The target was a VapC family toxin from a type II toxin-antitoxin system of an unclassified Rhizobium. The site addressed by the binder, a 78-residue helical miniprotein, was a mostly helical surface that mixed nonpolar, polar and charged side chains.

Target sequence: MYLIDTNVLSEFRKLLTGRADQSFSRWFEGVAIEQLHVSVMTLFEIEYGILRLQRYDARQASVLSDWFEQAKTQMQGRIIDIDRAIALRCAALHIPDPRSRRDSFIGATALIHGLTLLTRNVGDFKGMGVEIIDPWQAPA

Starting binder sequence: MSYLEALRDAVRKYGSQASLTVKGFQLLSFVSAYRSRNLERAKSILRQMSDSDREVAREAIRRLGMDIDEFERLVREA

Co-folded model of the target and the binder:
């Protein structure tokens, strides 16, 4: 069972167009979509990016928004909110050394729910005790 | 013949409807649910699909060699 970040979810958008990274595509061949979970932090990041894009390219922002609505529909039941347990674990991840709050919320979500984190940014999560896979570099 | 290549070929055959890039996650989710025998989830996704989306899904099922009779039963129930 996996938790995906923004980069992973964005790469999924490219899978059927053939524009996704080759190693990522091979890794996906072995994964059921029902194993994938997403944090509300990732939903925030994608929505924020779409809202910013609307100011420069409303047509592309509309395409991404339609895609994002579909992604949210298909992920229903596997979108993880930040609850009290995640918030408290997130605080603990800043001791002894502070971290990015975004990264610690994602890491805390993975820890509380017993999920393997799929991310390209492996270094950002080192030392949290989270199991991590980089699907751009993982063996198939 | 890879899983993703079969899906891409199904999209190419019927996916001249340019909106399939928007709905690619829907197709992936349907086929994943169907392959995993999660038939209630698969039926739920079929209810969201247009007739043209269902044609792409049917072609994907055929190309992957999955049970086409069960697929048609799910379509009737959706």
């Amino acid at each position: 069972m996996y938790l995906i970040d923004t980069n992973v979810l964005s790469e999924f958008r490219k899978l059927l167009t053939g524009r996704a990274d080759q190693s990522f595509s091979r890794w996906f061949e072995g994964v059921a979509i029902e194993q994938l979970h997403v944090s509300v932090m990732t939903l925030f990041e994608i929505e924020y990016g779409i809202l910013r894009l609307q100011r420069y390219d409303a047509r592309q922002a509309s395409v991404l928004s339609d895609w994002f609505e579909q992604a949210k529909t298909q992920m229903q039941g596997r979108i993880i909110d930040i609850d009290r347990a995640i918030a408290l674990r997130c605080a603990a991840l800043h001791i002894p050394d502070p971290r990015s709050r975004r990264d610690s919320f994602i890491g805390a979500t993975a820890l509380i729910h017993g999920l393997t984190l799929l991310t390209r940014n492996v270094g950002d999560f080192k030392g949290m005790g989270v199991e991590i896979i980089d699907p751009w570099q993982a063996p198939a | 013949m890879s899983y993703l290549e079969a899906l891409r070929d199904a999209v190419r055959k019927y996916g001249s409807q340019a909106s399939l890039t928007v709905k690619g996650f829907q197709l992936l989710s349907f086929v994943s649910a169907y392959r995993s025998r999660n038939l209630e989830r698969a039926k739920s996704i079929l209810r969201q699909m247009s007739d043209s989306d269902r044609e792409v899904a049917r072609e994907a099922i055929r190309r992957l060699g999955m049970d086409i009779d069960e697929f048609e039963r799910l379509v009737r129930e959706a």

At the start, binder helix 1 lay against target Leu16, Phe28 and Glu29, while helix 3 reached target Phe12, Ile33 and Gln74. All structures and binding effects here came from computation rather than measurement. Each step mutated the best binder so far, called the parent sequence, and was compared with it.

## Step 1: positions 4 and 27

The pair p.Leu4Ile and p.Leu27Val was worth a look, because it impaired predicted binding. Binder Leu4 had rested on target Ser25, Phe28 and Glu29, whereas isoleucine, which branches closer to the backbone, kept only Glu29. The shorter Val27 lost target Leu16, as did binder Arg8. Reduced packing was the likely cost, and the parent sequence was retained.

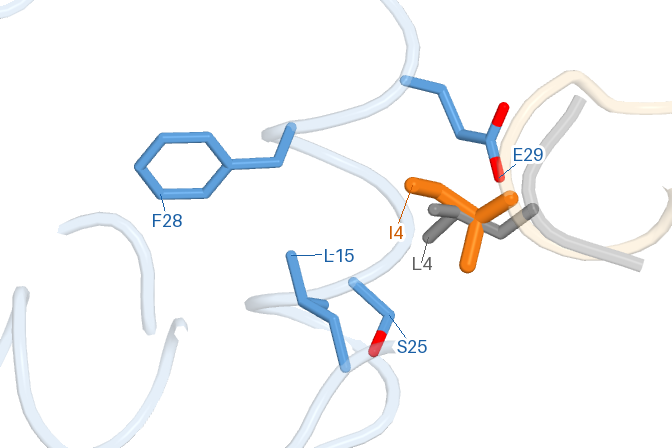
The p.Leu4Ile site, with the old side chain in gray, the new one in orange, and target Leu15, Ser25, Phe28 and Glu29 in blue. Only one of the repeated predictions is pictured each time, with dashes for its possible hydrogen bonds; a bond that most other predictions lack is treated as absent in the text.

## Step 2: positions 25 and 26

All told, the variant with p.Phe25Glu and p.Gln26His was predicted to bind far more weakly, and it was dropped. Binder Phe25 had sat among nonpolar target residues including Leu9, Phe12 and Met75, while Gln26 met target Gln74. The variant could not be placed reliably. Burying a carboxylate in an oily patch is costly, which offered a plausible reason, though the histidine may have contributed.

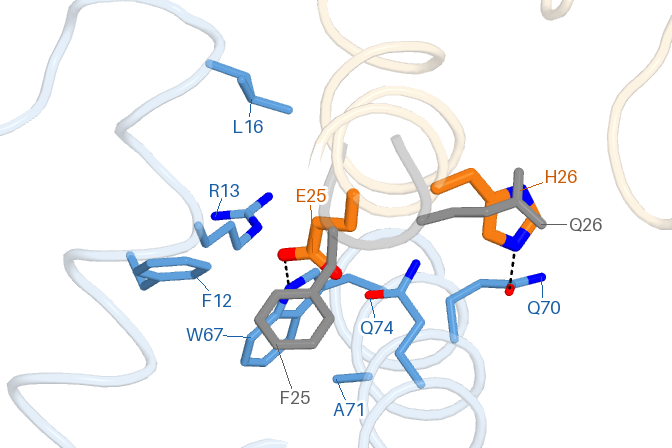
Mutations p.Phe25Glu and p.Gln26His beside target Phe12, Trp67, Ala71 and Gln74.

## Step 3: positions 22, 32 and 33

With p.Val22Asn, p.Ser32Ala and p.Ala33Val, predicted binding deteriorated relative to the parent sequence, which was kept. Binder Asn22 traded target Asp66 for Trp67 and a hydrogen bond to the Val63 backbone. However, binder positions 32 and 33 lost their hydrogen bonds to target Ile33 and Glu34, and binder Arg41 lost its bond to target Gln74. These losses may have outweighed the gains.

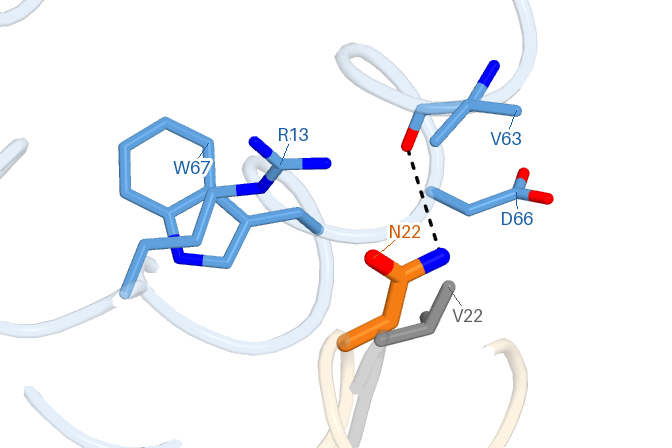
Mutation p.Val22Asn beside target Val63, Asp66 and Trp67.

## Step 4: position 29

I'd call p.Ser29Pro a heavy loser for predicted binding, and it went no further. Proline touched target Gln74 just as serine had, but binder Gln26 shifted from target Gln74 to Gln70, and binder Leu28 lost target Leu15. These modest changes hardly explained so large a drop. Proline lacks the backbone hydrogen that helices rely on, so it may have strained binder helix 3.

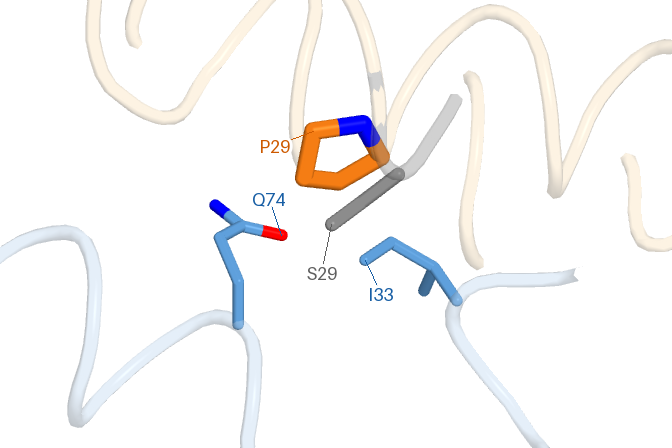
Mutation p.Ser29Pro with target Ile33 and Gln74.

## Step 5: positions 8, 28 and 48

The set p.Arg8Tyr, p.Leu28Asn and p.Gln48Ser deserved a look, because it severely impaired modelled binding. Binder Arg8 had hydrogen-bonded to the backbone of target Leu15, and binder Gln48 to target Gln74, while binder Leu28 had covered target Leu15, Leu16 and Phe28. No trustworthy arrangement emerged for the variant, which was discarded. Placing a polar amide against that nonpolar cluster was one possible cause.

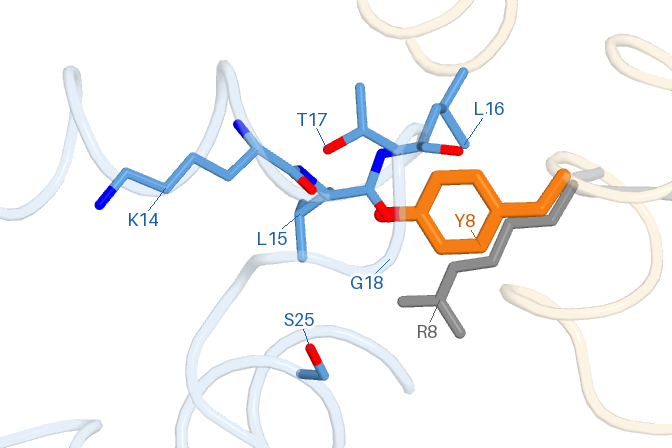
Mutation p.Arg8Tyr, overlaid on the parent pose, near target Leu15, Leu16 and Gly18.

## Step 6: position 21

Overall, the p.Thr21Glu variant was predicted to bind the target more strongly. Binder Thr21 had only grazed target Thr17 and Trp67. The longer, negatively charged glutamate formed salt bridges with target Arg13 and Arg19. This mutation came alone, so the gain belonged to it, most likely through charge pairing. It entered the parent sequence.

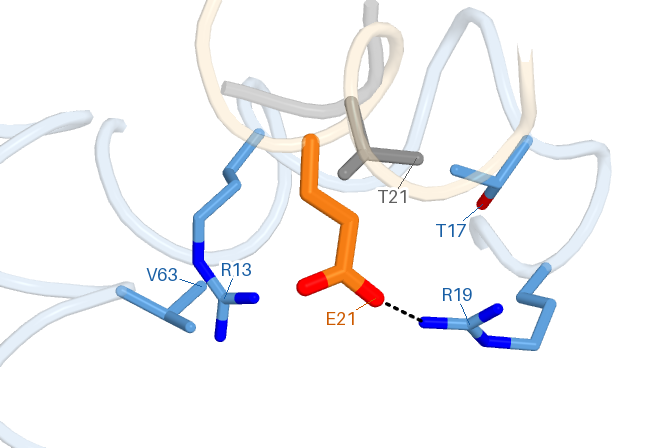
Mutation p.Thr21Glu with target Arg13, Thr17 and Arg19.

## Step 7: positions 7, 25 and 36

For p.Leu7Glu, p.Phe25Tyr and p.Ser36His, computed binding deteriorated sharply, and none was kept. Binder Leu7 had leaned on target Leu16, Phe25 had occupied the patch around target Phe12, and Ser36 had made little contact. The variant's placement was uncertain. A new charge and a new hydroxyl, both at positions facing nonpolar surface, may have been hard to bury.

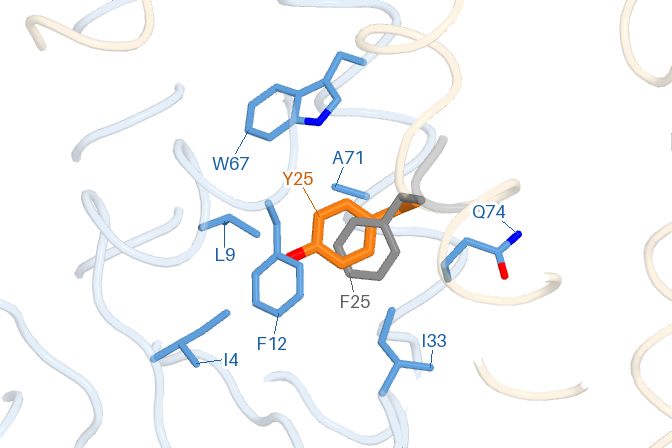
Mutation p.Phe25Tyr among target Leu9, Phe12, Ile33 and Ala71.

## Step 8: position 22

I'd count p.Val22Pro as a loss for predicted binding, so valine stayed. Both side chains lay against target Asp66, but nearby binder Leu20 lost its hold on target Leu16. Proline's constrained backbone may have disturbed binder helix 2 even though the local contact survived.

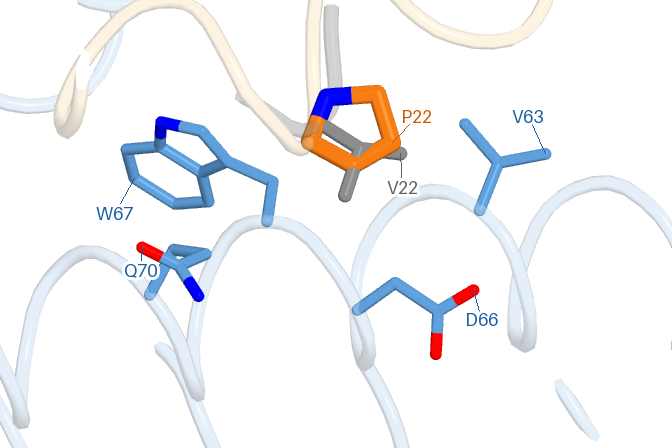
Mutation p.Val22Pro beside target Asp66, Trp67 and Gln70.

## Step 9: positions 25 and 36

The pair p.Phe25Met and p.Ser36Trp was worth a look, because it improved predicted binding. Binder Met25 gave up target Leu9, Phe12 and Met75, kept Ala71 and Gln74, and added Gln70. Where Ser36 had merely brushed the surface, the broad ring of Trp36 lay on target Val31 and Ala32. Binder Tyr3 and Leu4 also gained packing on target Phe28, although hydrogen bonds from binder Ser2 and Tyr3 to target Glu29 disappeared. The new nonpolar packing may have paid for the losses, but neither mutation could be credited alone. Both were carried forward.

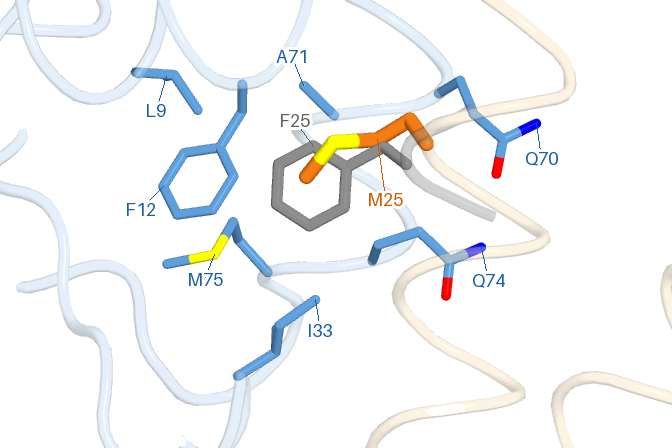
Mutation p.Phe25Met among target Phe12, Gln70, Ala71 and Gln74.

## Step 10: positions 3, 20 and 22

Taken together, p.Tyr3Gln, p.Leu20Ala and p.Val22Pro gave a variant expected to bind far more weakly, and it was set aside. Binder Tyr3 had contacted target Phe28 and Glu29, binder Leu20 had met target Leu16 and Thr17, and binder Val22 had met target Asp66, Trp67 and Gln70. No dependable complex was obtained. Proline was a suspect, having hurt by itself in step 8, though less severely.

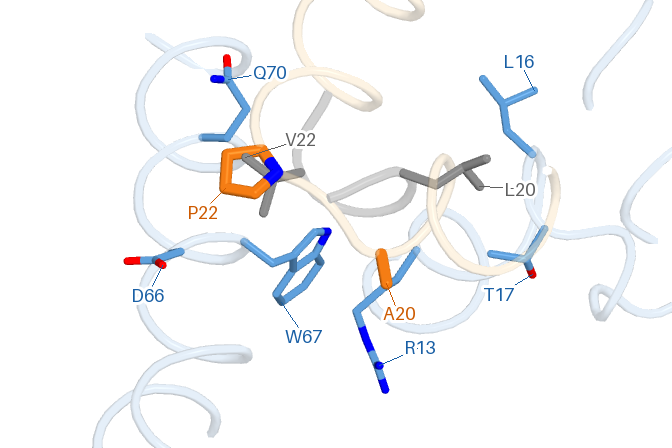
Mutations p.Val22Pro and p.Leu20Ala, overlaid on the parent pose, near target Leu16, Thr17, Asp66 and Trp67.

## Step 11: positions 21, 28 and 33

With p.Glu21Tyr, p.Leu28Ala and p.Ala33Pro, predicted binding fell far below that of the parent sequence, which stood. The variant's position was unresolved, but each mutation threatened an existing contact. Tyrosine lacked the charge that paired with target Arg13, alanine lacked leucine's reach toward target Leu15, Leu16 and Phe28, and proline entered binder helix 3 where its backbone had hydrogen-bonded to target Glu34.

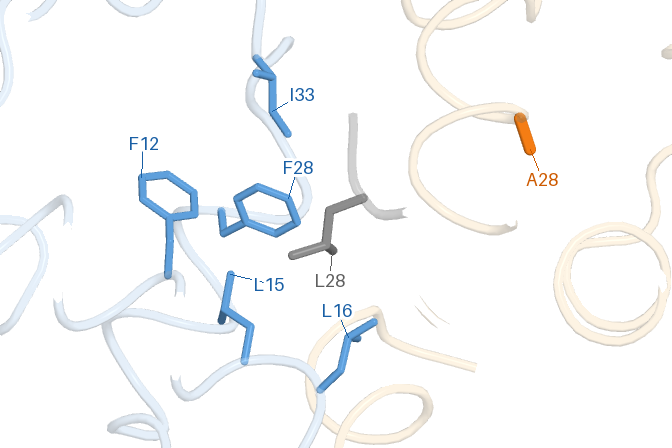
Mutation p.Leu28Ala, overlaid on the parent pose, with target Leu15, Leu16 and Phe28.

## Step 12: position 45

I'd call p.Ile45Val about neutral for predicted binding, and it was not adopted. Either side chain only skimmed target Gln74, so trimming a methyl group probably mattered little. Contacts appeared elsewhere, including a hydrogen bond from binder Ser29 to target Gln74, without an evident benefit.

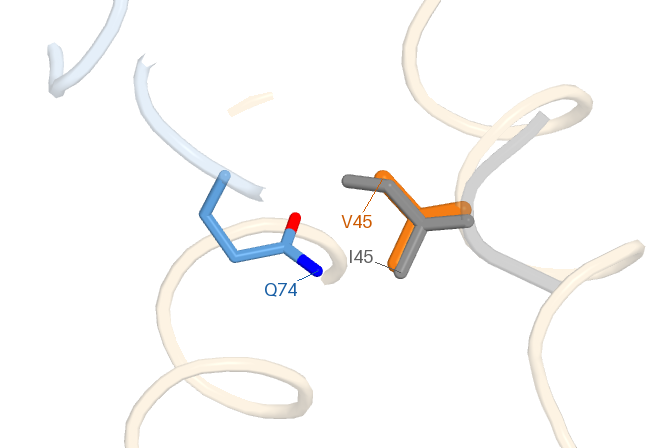
Mutation p.Ile45Val near target Gln74.

## Step 13: positions 4, 21 and 26

The set p.Leu4Ser, p.Glu21Ala and p.Gln26Leu merited a look, because it greatly impaired computed binding. Binder Ser4 lost target Phe28 and Glu29, Ala21 exchanged the salt bridge to target Arg13 for contact with target Trp67, and Leu26 scarcely reached target Gln70, where glutamine had rested. Losing nonpolar packing and a charge pair together probably explained the drop. The parent sequence was unchanged.

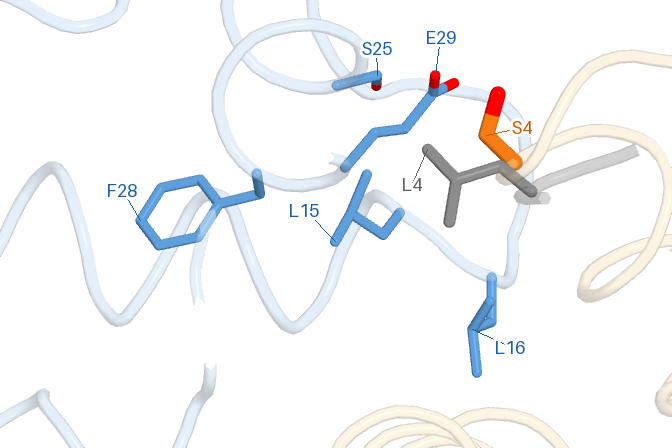
Mutation p.Leu4Ser with target Ser25, Phe28 and Glu29.

## Step 14: positions 8, 24 and 45

All told, the variant with p.Arg8Tyr, p.Gly24Asp and p.Ile45Met was predicted to bind far more weakly and was rejected. Its binding geometry remained uncertain. Tyrosine may have forfeited the hydrogen bond from binder Arg8 to target Leu15, while aspartate added bulk and charge where glycine had sat close to target Leu16. As in step 5, the effect of p.Arg8Tyr was not isolated.

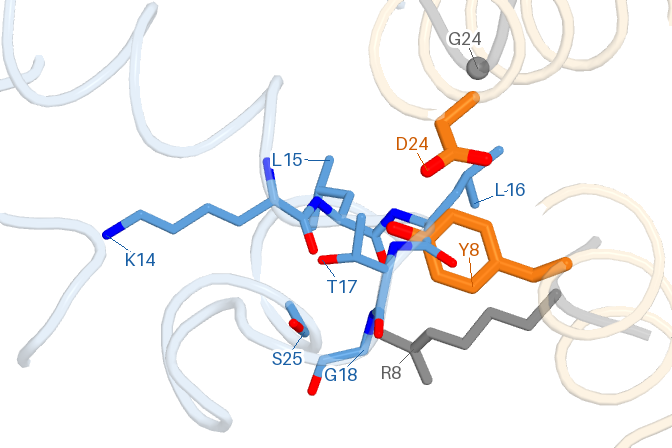
Mutations p.Arg8Tyr and p.Gly24Asp, overlaid on the parent pose, near target Leu15, Leu16 and Gly18.

## Step 15: position 25

For p.Met25Trp, modelled binding deteriorated relative to the parent sequence, so methionine remained. Tryptophan kept methionine's partners and added target Leu9, Phe12, Trp67 and Met75. Yet binder Tyr3 and Leu4 came off target Phe28, and Leu4 lost its backbone hydrogen bond to target Glu29. The bulky ring may have filled its own patch at the expense of seating binder helix 1.

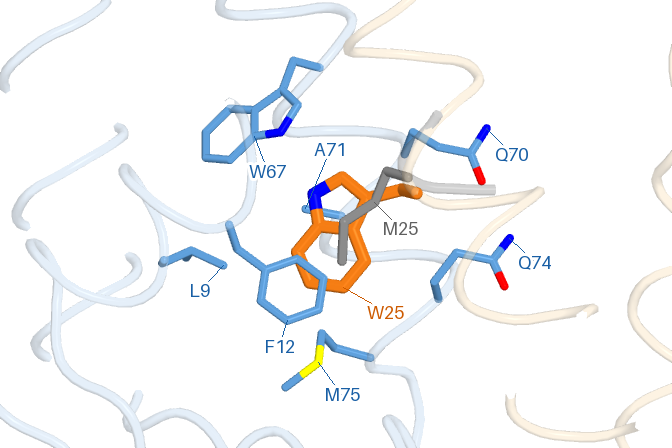
Mutation p.Met25Trp among target Leu9, Phe12, Trp67 and Met75.

## Step 16: position 11

I'd rate p.Val11Asp a large loss for predicted binding, and it was discarded. Binder Val11 had rested against target Leu16, whereas aspartate found no lasting partner. The backbone hydrogen bond from binder Leu4 to target Glu29 also vanished. Aspartate suits neither nonpolar packing nor the middle of a helix, so it may have unsettled binder helix 1.

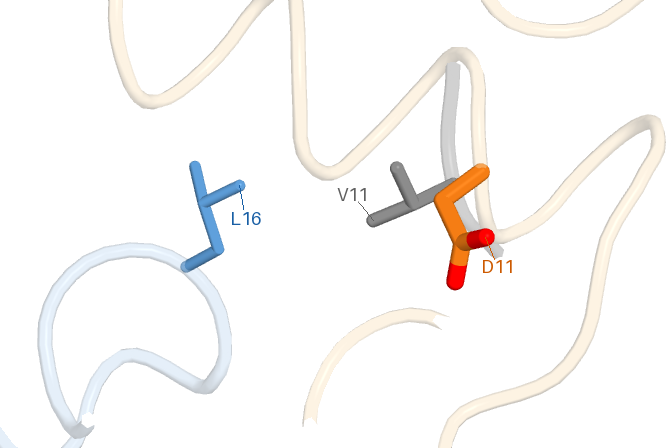
Mutation p.Val11Asp near target Leu16.

## Step 17: positions 3, 20 and 27

The set p.Tyr3Gln, p.Leu20Ala and p.Leu27Tyr was worth a look, because it improved predicted binding, and all three joined the parent sequence. Binder Gln3 kept target Phe28 but not Glu29, and binder Ala20 kept target Leu16 but not Thr17. Binder Tyr27 settled onto target Leu16, which leucine had by then only grazed, while binder Val11 left it. Binder Leu4 and Met25 gained target Leu15 and Phe12, respectively.

The first two mutations had also appeared in step 10, with p.Val22Pro in place of p.Leu27Tyr. The contrast suggested that the proline had hurt, that the larger aromatic side chain helped, or both.

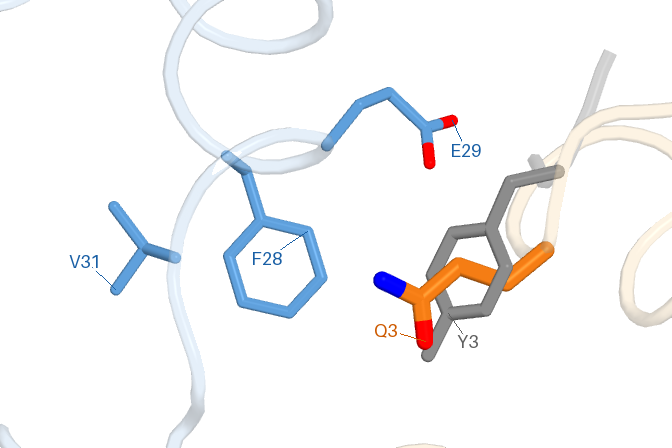
Mutation p.Tyr3Gln with target Phe28, Glu29 and Val31.

## Step 18: position 4

On balance, the p.Leu4Arg variant was expected to bind more weakly, and leucine was retained. Arginine formed a salt bridge with target Glu29 but abandoned leucine's packing on target Leu15 and Phe28. Binder Arg8 also lost its hydrogen bond to target Leu15. The new charge pair apparently could not repay those losses.

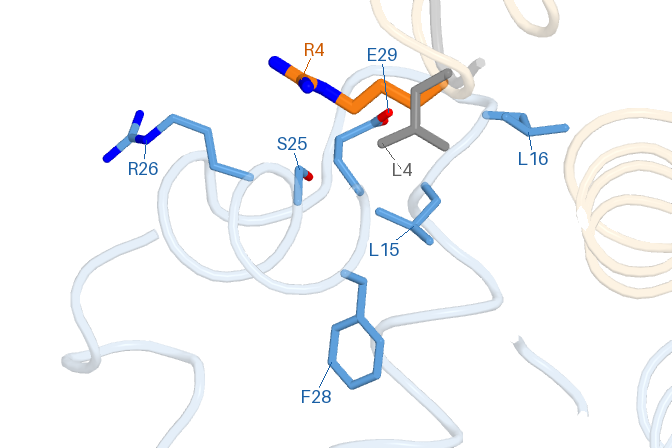
Mutation p.Leu4Arg with target Leu15, Ser25, Phe28 and Glu29.

## The resulting design

The best design came from step 17 and was predicted to bind far better than the start, with a confidently modelled interface. It carried p.Tyr3Gln, p.Leu20Ala, p.Thr21Glu, p.Phe25Met, p.Leu27Tyr and p.Ser36Trp.

Final binder sequence: MSQLEALRDAVRKYGSQASAEVKGMQYLSFVSAYRWRNLERAKSILRQMSDSDREVAREAIRRLGMDIDEFERLVREA

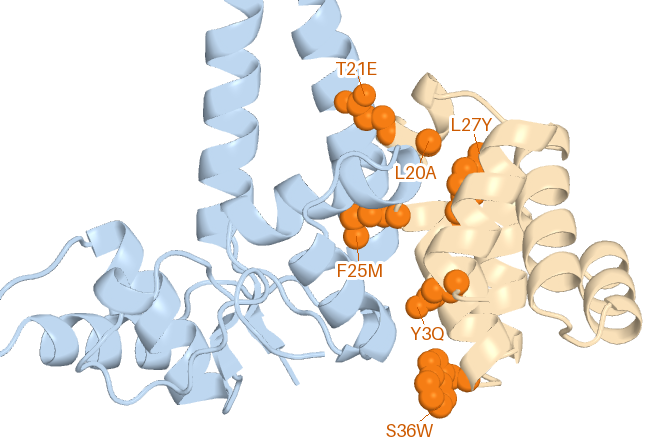
The final complex, with the target in pale blue, the binder in pale orange, and side chains that differ from the start as orange spheres.

The predictions favored a binder that covered target Leu15, Leu16 and Phe28 with hydrophobic side chains, here binder Leu4, Leu7, Tyr27 and Leu28. They also favored glutamate at binder position 21 opposite target Arg13 and Arg19, the only gain traced to a single mutation. Flexible, nonpolar methionine at binder position 25 did well together with tryptophan at 36, beside target Ala32. Binder Arg8, Ser32 and Gln48 supplied hydrogen bonds to target Leu15, Glu34 and Gln74, though their separate worth was untested.

The predictions disfavored proline at helical binder positions 22 and 29, arginine at 4, aspartate at 11 and tryptophan at 25. Combinations that put more polar side chains at 7, 25 or 28 also fared poorly, as did new contacts that came at the cost of the packing between binder Leu4 and target Phe28.